# Tuning a nanobody against NAD(P)H-hydrate dehydratase

The target is NAD(P)H-hydrate dehydratase from Thermoplasmata; the sequence used here may be just one domain of the enzyme.

Target sequence: MEALKNLDCCGNVVFTPHAGEFKKLTGIKLPNDLEKRKEIVRKEAEKRNAVILLKGAIDIISDGKHIKLNRIHNEAMTVGGTGDVLAGIAVALLSKGIKPFNSACMAAFINGMAGNMAFEEKSYGMLASDIIEKIPEVIKEYVE

The binder is a nanobody (VHH), with starting sequence: EVQLVESGGGLVQAGGSLRLSCVASGISIFFEELAWYRQPPGNERDWVATILFKRTNSADSVKGRFTVSRDNAKNTLYLQMNSLEPEDTATYYCWDYDIEIWGQGTLVTVSS

Structure prediction before any mutation:
């Protein structure tokens, strides 16, 4: 079960469901069509006044007004703890005062890029801890 | 919905400068991998420059003359074009690799 994150002193909440959790949250079974998935995620984010980061082969992030697709990640990132790493990055960014939509987008990018770097070294043998080890390099190389 | 709108094109003499803008809505340009492409009259679209976060890259033909940048507060992508040559004459488009959409283009004509 995905852990819900809420650091709301001034506004929105961030949800990070995969498709099954999204169905439990919303009652909606997501279609395969990307355009339909985008619109459903956008509408549900708008309805809830929250940011939704739908995890999948293509991550879909929306605050109800904006859409971000994240394609940066790999199949090995299904191991236990990878969702916890993503959530941890998002919480850290939220705690720095970064707005919820930006926090979700940045967390998805950092997590995915770090995961790809870890995959390059360990292939399908990578662990969530290998992702954590790469986060500083991603921030230095791409964000700073 | 999601939209990219280019502006700033026009007629300019060779050796001159021009700055193109691409205003985005429905996305935050900060997180997008964005590019400028150009289509010379009667030719295919050619890649010009790409930006992702702080990283930029440009085609060899424009390297040193064109600079891609963005203003996150205005949600706007820019192409600064210096030392323009007649061969730079084209319709310039912005492209978003992540959402996979084009703007409608802005025409640049460089006279000799």
């Amino acid at each position: 079960m995905e852990a819900l994150k809420n650091l709301d002193c001034c506004g929105n909440v961030v949800f990070t469901p995969h498709a099954g959790e999204f169905k439990k949250l919303t009652g909606i079974k997501l279609p395969n069509d990307l355009e339909k998935r985008k619109e459903i995620v956008r509408k549900e984010a708008e309805k809830r006044n929250a940011v939704i980061l739908l995890k999948g082969a293509i991550d879909i992030i929306s605050d109800g007004k904006h859409i971000k697709l994240n394609r940066i990640h790999n199949e090995a990132m299904t191991v236990g703890g990878t969702g916890d790493v993503l959530a941890g990055i998002a919480v850290a960014l939220l705690s720095k005062g970064i707005k919820p939509f930006n926090s979700a987008c940045m967390a998805a990018f950092i997590n995915g890029m770090a995961g790809n770097m870890a995959f390059e070294e360990k292939s399908y043998g990578m662990l969530a801890s290998d992702i954590i080890e790469k986060i500083p390099e991603v921030i230095k190389e791409y964000v700073e | 919905e999601v939209q990219l709108v280019e502006s700033g094109g026009g007629l300019v003499q060779a050796g001159g400068s021009l700055r193109l803008s691409c205003v985005a809505s429905g996305i935050s340009i900060f997180f997008e991998e964005l590019a400028w492409y150009r289509q010379p009259p009667g030719n295919e679209r050619d890649w010009v420059a790409t930006i992702l976060f702080k990283r930029t890259n440009s085609a060899d033909s424009v390297k040193g003359r064109f600079t891609v940048s963005r203003d996150n507060a205005k949600n706007t992508l820019y192409l600064q074009m210096n030392s323009l040559e007649p061969e730079d004459t084209a319709t310039y488009y912005c492209w978003d690799y992540d959402i996979e959409i084009w703007g409608q283009g802005t025409l640049v004509t460089v006279s000799s």

The site on the target takes in a strand (I67 to L69) and its flanking loops, a helical face running from F101 to M113, and the chain's end, K140 to E144. Residues are numbered sequentially along each chain, not by an antibody scheme.

All structures and effects on binding here are computed, not measured. Each variant is built on the best design so far, the baseline, and compared with it.

## 1. E100R

The binder's E100, in CDR3, only grazes target R71. What happens when its charge is reversed?

Result: Predicted affinity is higher, and E100R joins the baseline. R100 lies against R71, and binder F53 gains contact with target Y142. Neighbouring positive charges would normally repel, so the added packing may outweigh that cost.

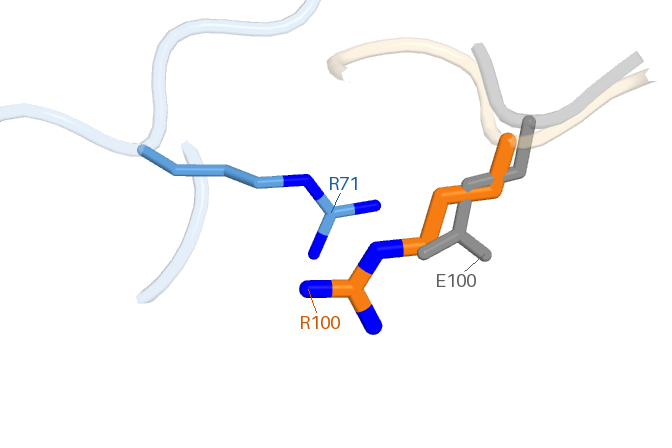
E100R beside target R71, with the old side chain gray, the new one orange and target residues blue. Throughout, dashed lines are the polar contacts of just the one model drawn; the text counts only contacts that most of the models share.

## 2. R55F + R100P

Binder R55, in CDR2, rests on target Y142, and R100 on target R71. How do phenylalanine and proline fare in their places?

Result: The modelled interface deteriorates sharply, and the baseline stays. No reliable pose emerges. Both substitutions remove a positive charge, and proline also constrains the backbone, but their effects cannot be separated.

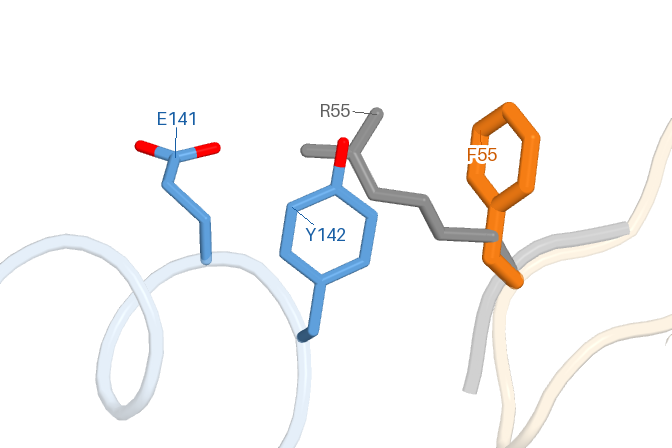
R55F laid onto the baseline's pose, with target E141 and Y142.

## 3. D98R

Binder D98, in CDR3, forms a salt bridge with target K68 and a backbone hydrogen bond to R71. What does arginine do here?

Result: D98R is expected to hurt badly and is dropped. The complex has no dependable pose. The likely cause is that a salt bridge gives way to a bulky positive group facing the positive K68.

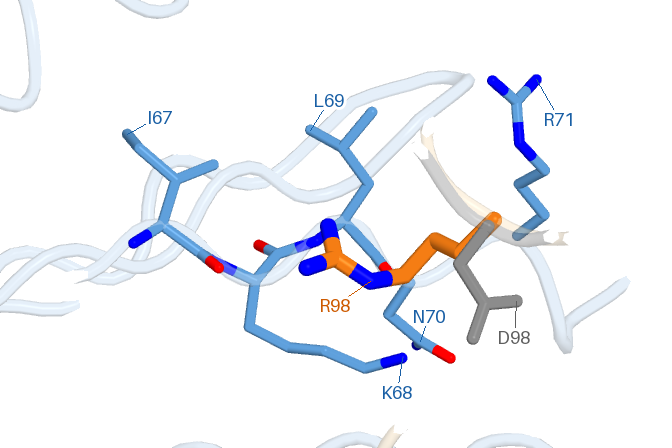
D98R laid onto the baseline's pose, with target residues I67 to R71.

## 4. I27W + F31Y

In CDR1, binder I27 brushes target H66 and I67. Binder F31 nestles among target K68, N102, C105 and M106, with a backbone hydrogen bond to K68. What if both grow?

Result: Predicted affinity is much lower, so neither is kept. The binder cannot be placed with confidence. Tryptophan's bulk or tyrosine's hydroxyl may be hard to accommodate; this variant cannot tell which.

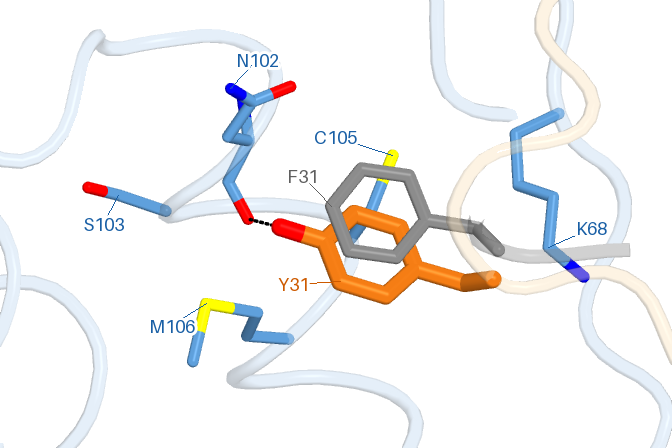
F31Y with target K68, N102, S103, C105 and M106.

## 5. G26V

Binder G26, in CDR1, makes a backbone-to-backbone hydrogen bond with target I67. What does adding a side chain do?

Result: The modelled interface deteriorates, and glycine stays. V26 keeps the bond and adds contact with I67, so the contacts do not explain the loss. Perhaps the loop needs a backbone shape that comes more easily to glycine.

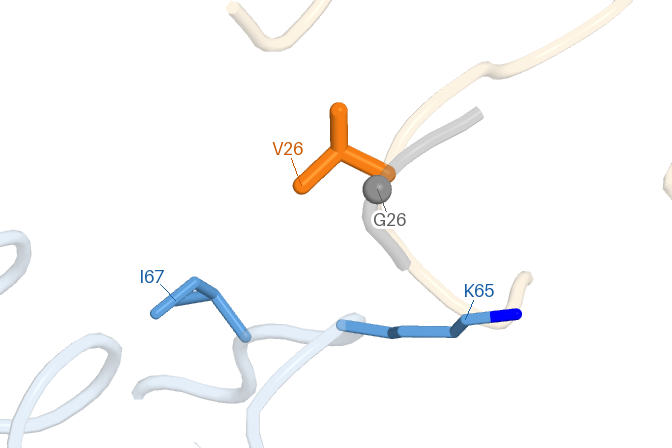
G26V near target K65 and I67.

## 6. S28V

Binder S28, in CDR1, makes only faint contact with target H66 and F101. How does valine compare?

Result: S28V is expected to help and enters the baseline. V28 settles against both rings. Its branched, nonpolar side chain probably covers this aromatic patch better than a small, polar serine.

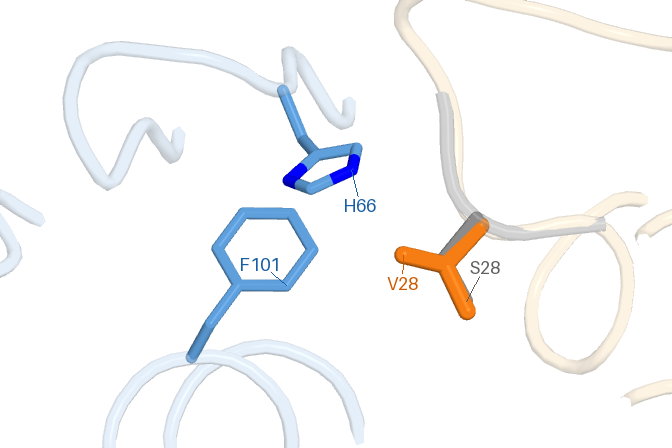
S28V beside target H66 and F101.

## 7. V28D

Binder V28 now sits against target H66 and F101. What about an acidic residue of similar size?

Result: Predicted affinity is lower, and valine remains. D28 only skims H66, F101 and N102, although binder L52 picks up target Y142. A carboxylate probably prefers water to this patch.

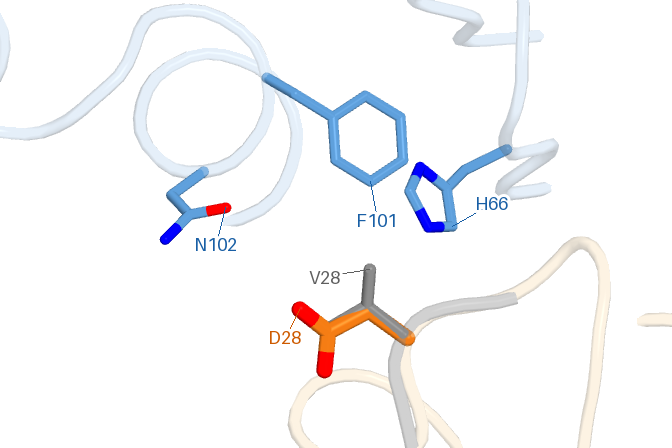
V28D with target H66, F101 and N102.

## 8. F53L + R55E

In CDR2, binder F53 covers target M106 and F109, while R55 forms a salt bridge with target E141 and leans on Y142. What follows from a smaller hydrophobe and a reversed charge?

Result: The pair is expected to hurt greatly and is discarded. No trustworthy pose is found. E55 could repel E141, and leucine could fit less well, but neither is isolated here.

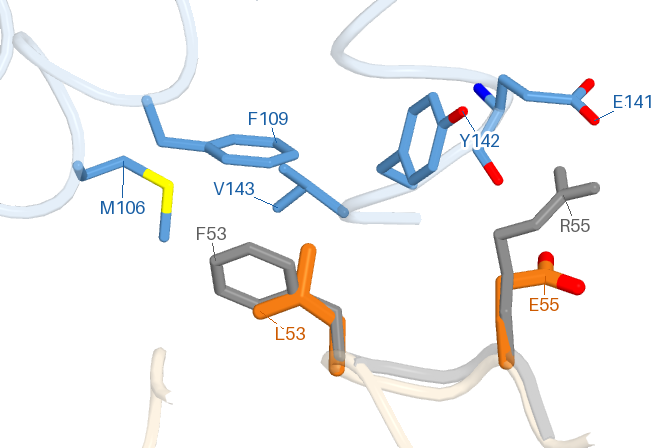
F53L + R55E laid onto the baseline's pose, with target M106, F109 and E141 to V143.

## 9. F31L

Binder F31 touches target K68, N102, C105 and M106, and makes a backbone hydrogen bond to K68. How does leucine behave there?

Result: The modelled interface deteriorates severely, so phenylalanine stays. L31 keeps C105 and M106 and reaches F109, and binder L52 meets target Y142. But position 31 loses N102 and K68, hydrogen bond included. The ring seems needed to bridge the target's strand and helix.

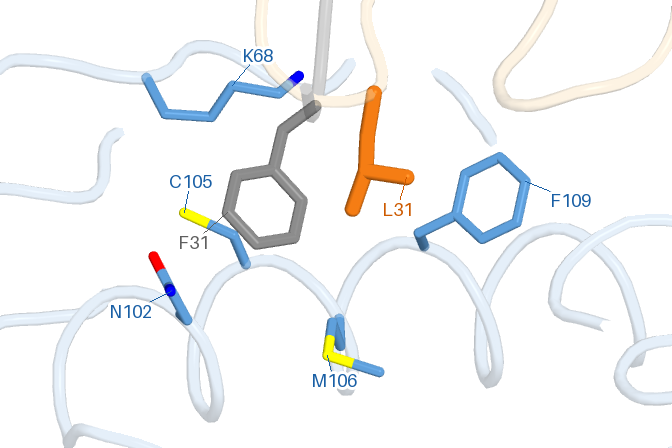
F31L among target K68, N102, C105, M106 and F109.

## 10. F53V

Binder F53 lies over target M106 and F109. What happens with valine?

Result: Predicted affinity is far lower, and the variant is set aside. V53 touches F109 and Y142 but not M106. Binder F31 also loses its hydrogen bond to target K68 and its contact with N102. Valine is probably too short, and the resulting shift may unsettle CDR1.

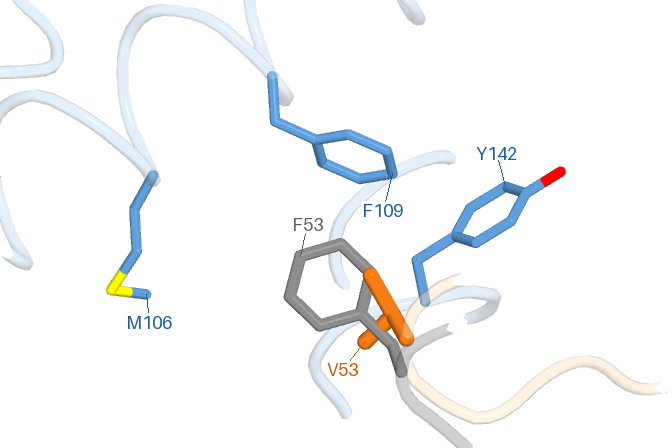
F53V with target M106, F109 and Y142.

## 11. R55K

Binder R55 pairs with target E141 and rests against Y142. Does it matter which basic residue sits here?

Result: Predicted affinity is essentially unchanged, and the baseline keeps arginine. K55 retains the salt bridge and lies along E141 and Y142. A positive charge on a long, flexible side chain appears sufficient.

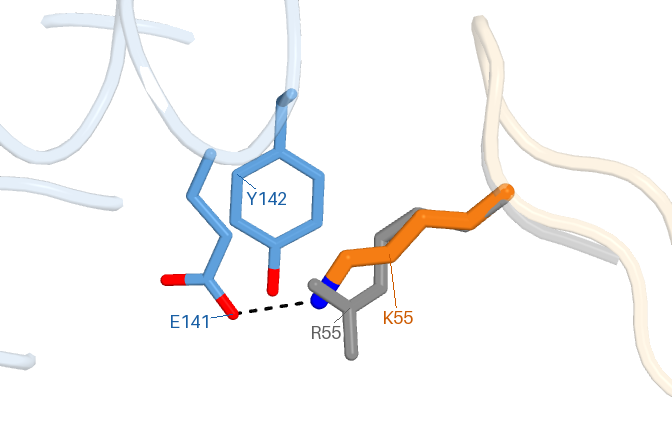
R55K beside target E141 and Y142.

## 12. V28S + R55K

Binder V28 contacts target H66 and F101, and R55 engages target E141 and Y142. What does serine at 28 do together with lysine at 55?

Result: The modelled interface deteriorates, and the baseline holds. K55 keeps its partners and binder L52 gains target Y142, but S28 hardly reaches H66 and F101. Since R55K alone is neutral, the lost valine is the likely cause.

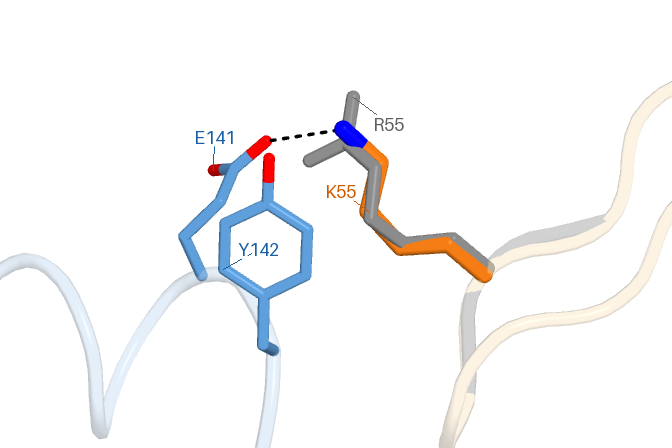
R55K with target E141 and Y142.

## 13. I27L

Binder I27 has only glancing contact with target H66 and I67. What does its isomer, leucine, change?

Result: The modelled interface holds about steady, and isoleucine stays. L27 touches the same residues just as lightly. Binder K54 loses a hydrogen bond to the backbone of target E144, at no evident cost. Either branching pattern seems to fit.

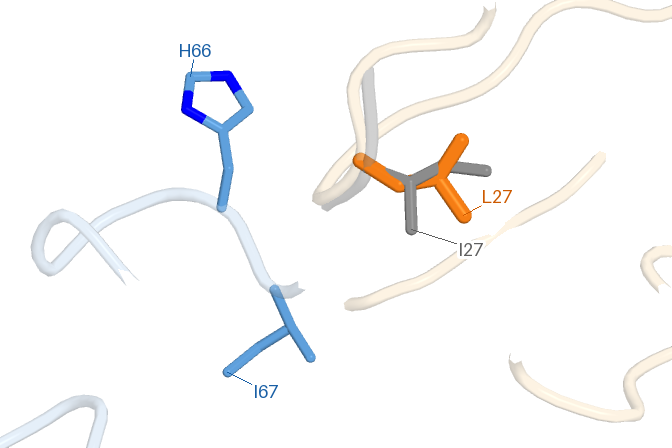
I27L near target H66 and I67.

## 14. I27F

With binder I27 still at the edge of target H66 and I67, what does an aromatic ring do?

Result: I27F is expected to hurt a great deal and is rejected. F27 is no more engaged with the target. Elsewhere, binder F30 loses target M106 and binder I99 loses target L69, while binder L52 gains target Y142. The larger ring may distort the nanobody's loops, which would also fit the outcome of I27W + F31Y.

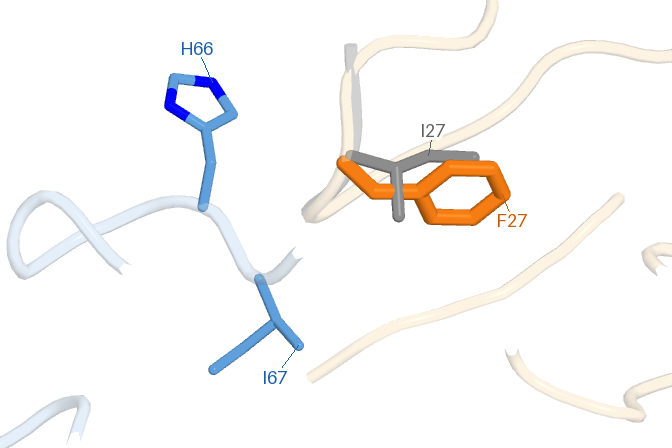
I27F near target H66 and I67.

## 15. K54Y + R100Y

Binder K54, in CDR2, hydrogen-bonds to the backbone of target K140 and E144 and lies against Y142 and E144. Binder R100 flanks target R71. How do tyrosines fare at both positions?

Result: Predicted affinity is lower, and neither is carried forward. Y100 still contacts R71, without the like charge, while Y54 trades lysine's contacts for target V143. The lost hydrogen bonds are a plausible cause, though R100Y may contribute.

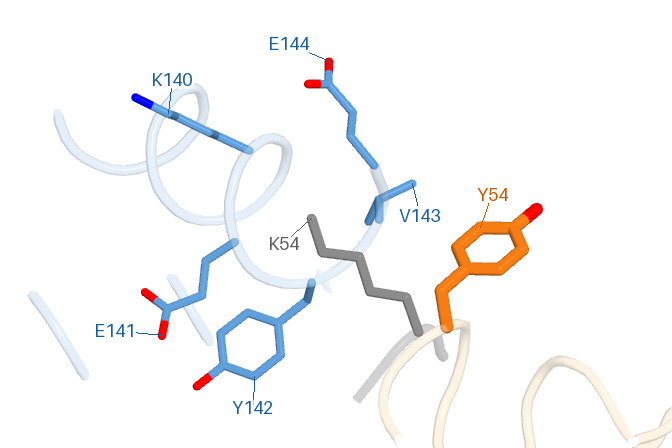
K54Y beside target residues K140 to E144.

## 16. F30Q + F53M

Binder F30, in CDR1, touches target M106, and F53 covers target M106 and F109. What happens when glutamine and methionine replace these rings?

Result: The modelled interface improves, and both join the baseline. Q30 only brushes N102 and M106, while M53 spans M106, F109 and Y142. Flexible methionine may mould to this surface, and position 30 may not need a ring, but neither substitution can be credited alone.

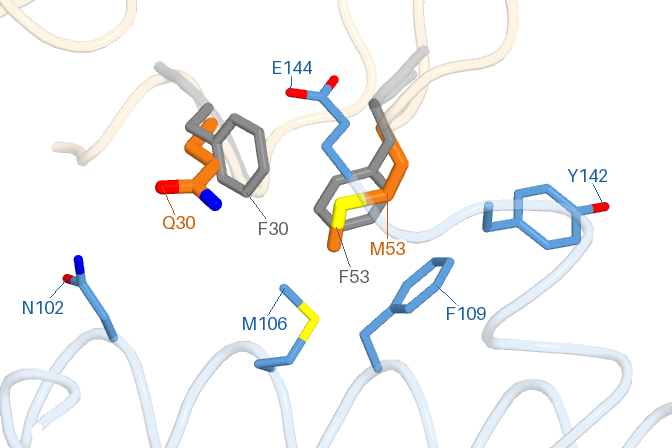
F30Q + F53M with target N102, M106, F109, Y142 and E144.

## The best design

The best design carries S28V + F30Q + F53M + E100R. Its predicted affinity is much higher than the starting design's, and its interface is modelled with confidence.

Final sequence: EVQLVESGGGLVQAGGSLRLSCVASGIVIQFEELAWYRQPPGNERDWVATILMKRTNSADSVKGRFTVSRDNAKNTLYLQMNSLEPEDTATYYCWDYDIRIWGQGTLVTVSS

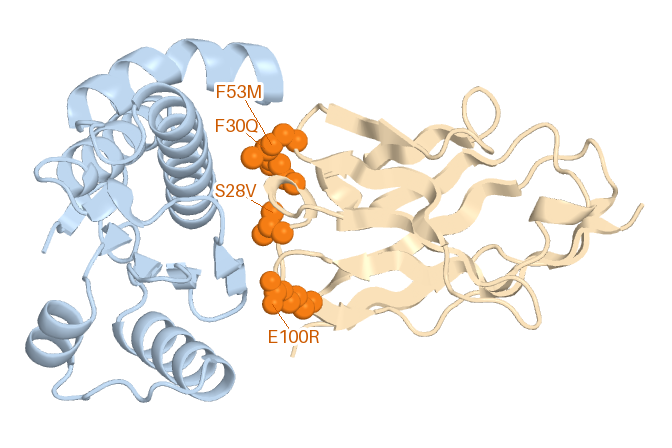
The final complex, with the target pale blue, the binder pale orange and side chains that differ from the start shown as orange spheres.

## What this target wants from a binder

The predictions favor a binder that grips the target's strand and adjoining helix together. Binder F31 bridges both, G26 bonds to the backbone of target I67, and I99 covers target L69. The acidic binder residues E32 and D98 pair with target K68.

Around that core, they favor a small hydrophobe such as valine at binder position 28, against target H66 and F101. Position 53 suits a long nonpolar side chain that reaches target M106 and F109; methionine, accompanied by Q30, does best. Binder L52 lies alongside, on target F109 and Y142.

At the target's chain end, the models favor positive partners: binder K54 for the backbone, arginine or lysine at 55 for E141, and framework R70 for E144. At binder position 100, arginine is preferred to glutamate despite the nearby target R71.

The predictions argue against valine at binder position 26, an aromatic ring at 27, serine or aspartate at 28, leucine at 31, valine at 53 and arginine at 98. Every variant that removes the positive charge at 54 or 55 is also predicted to bind less well, though each carries another substitution too.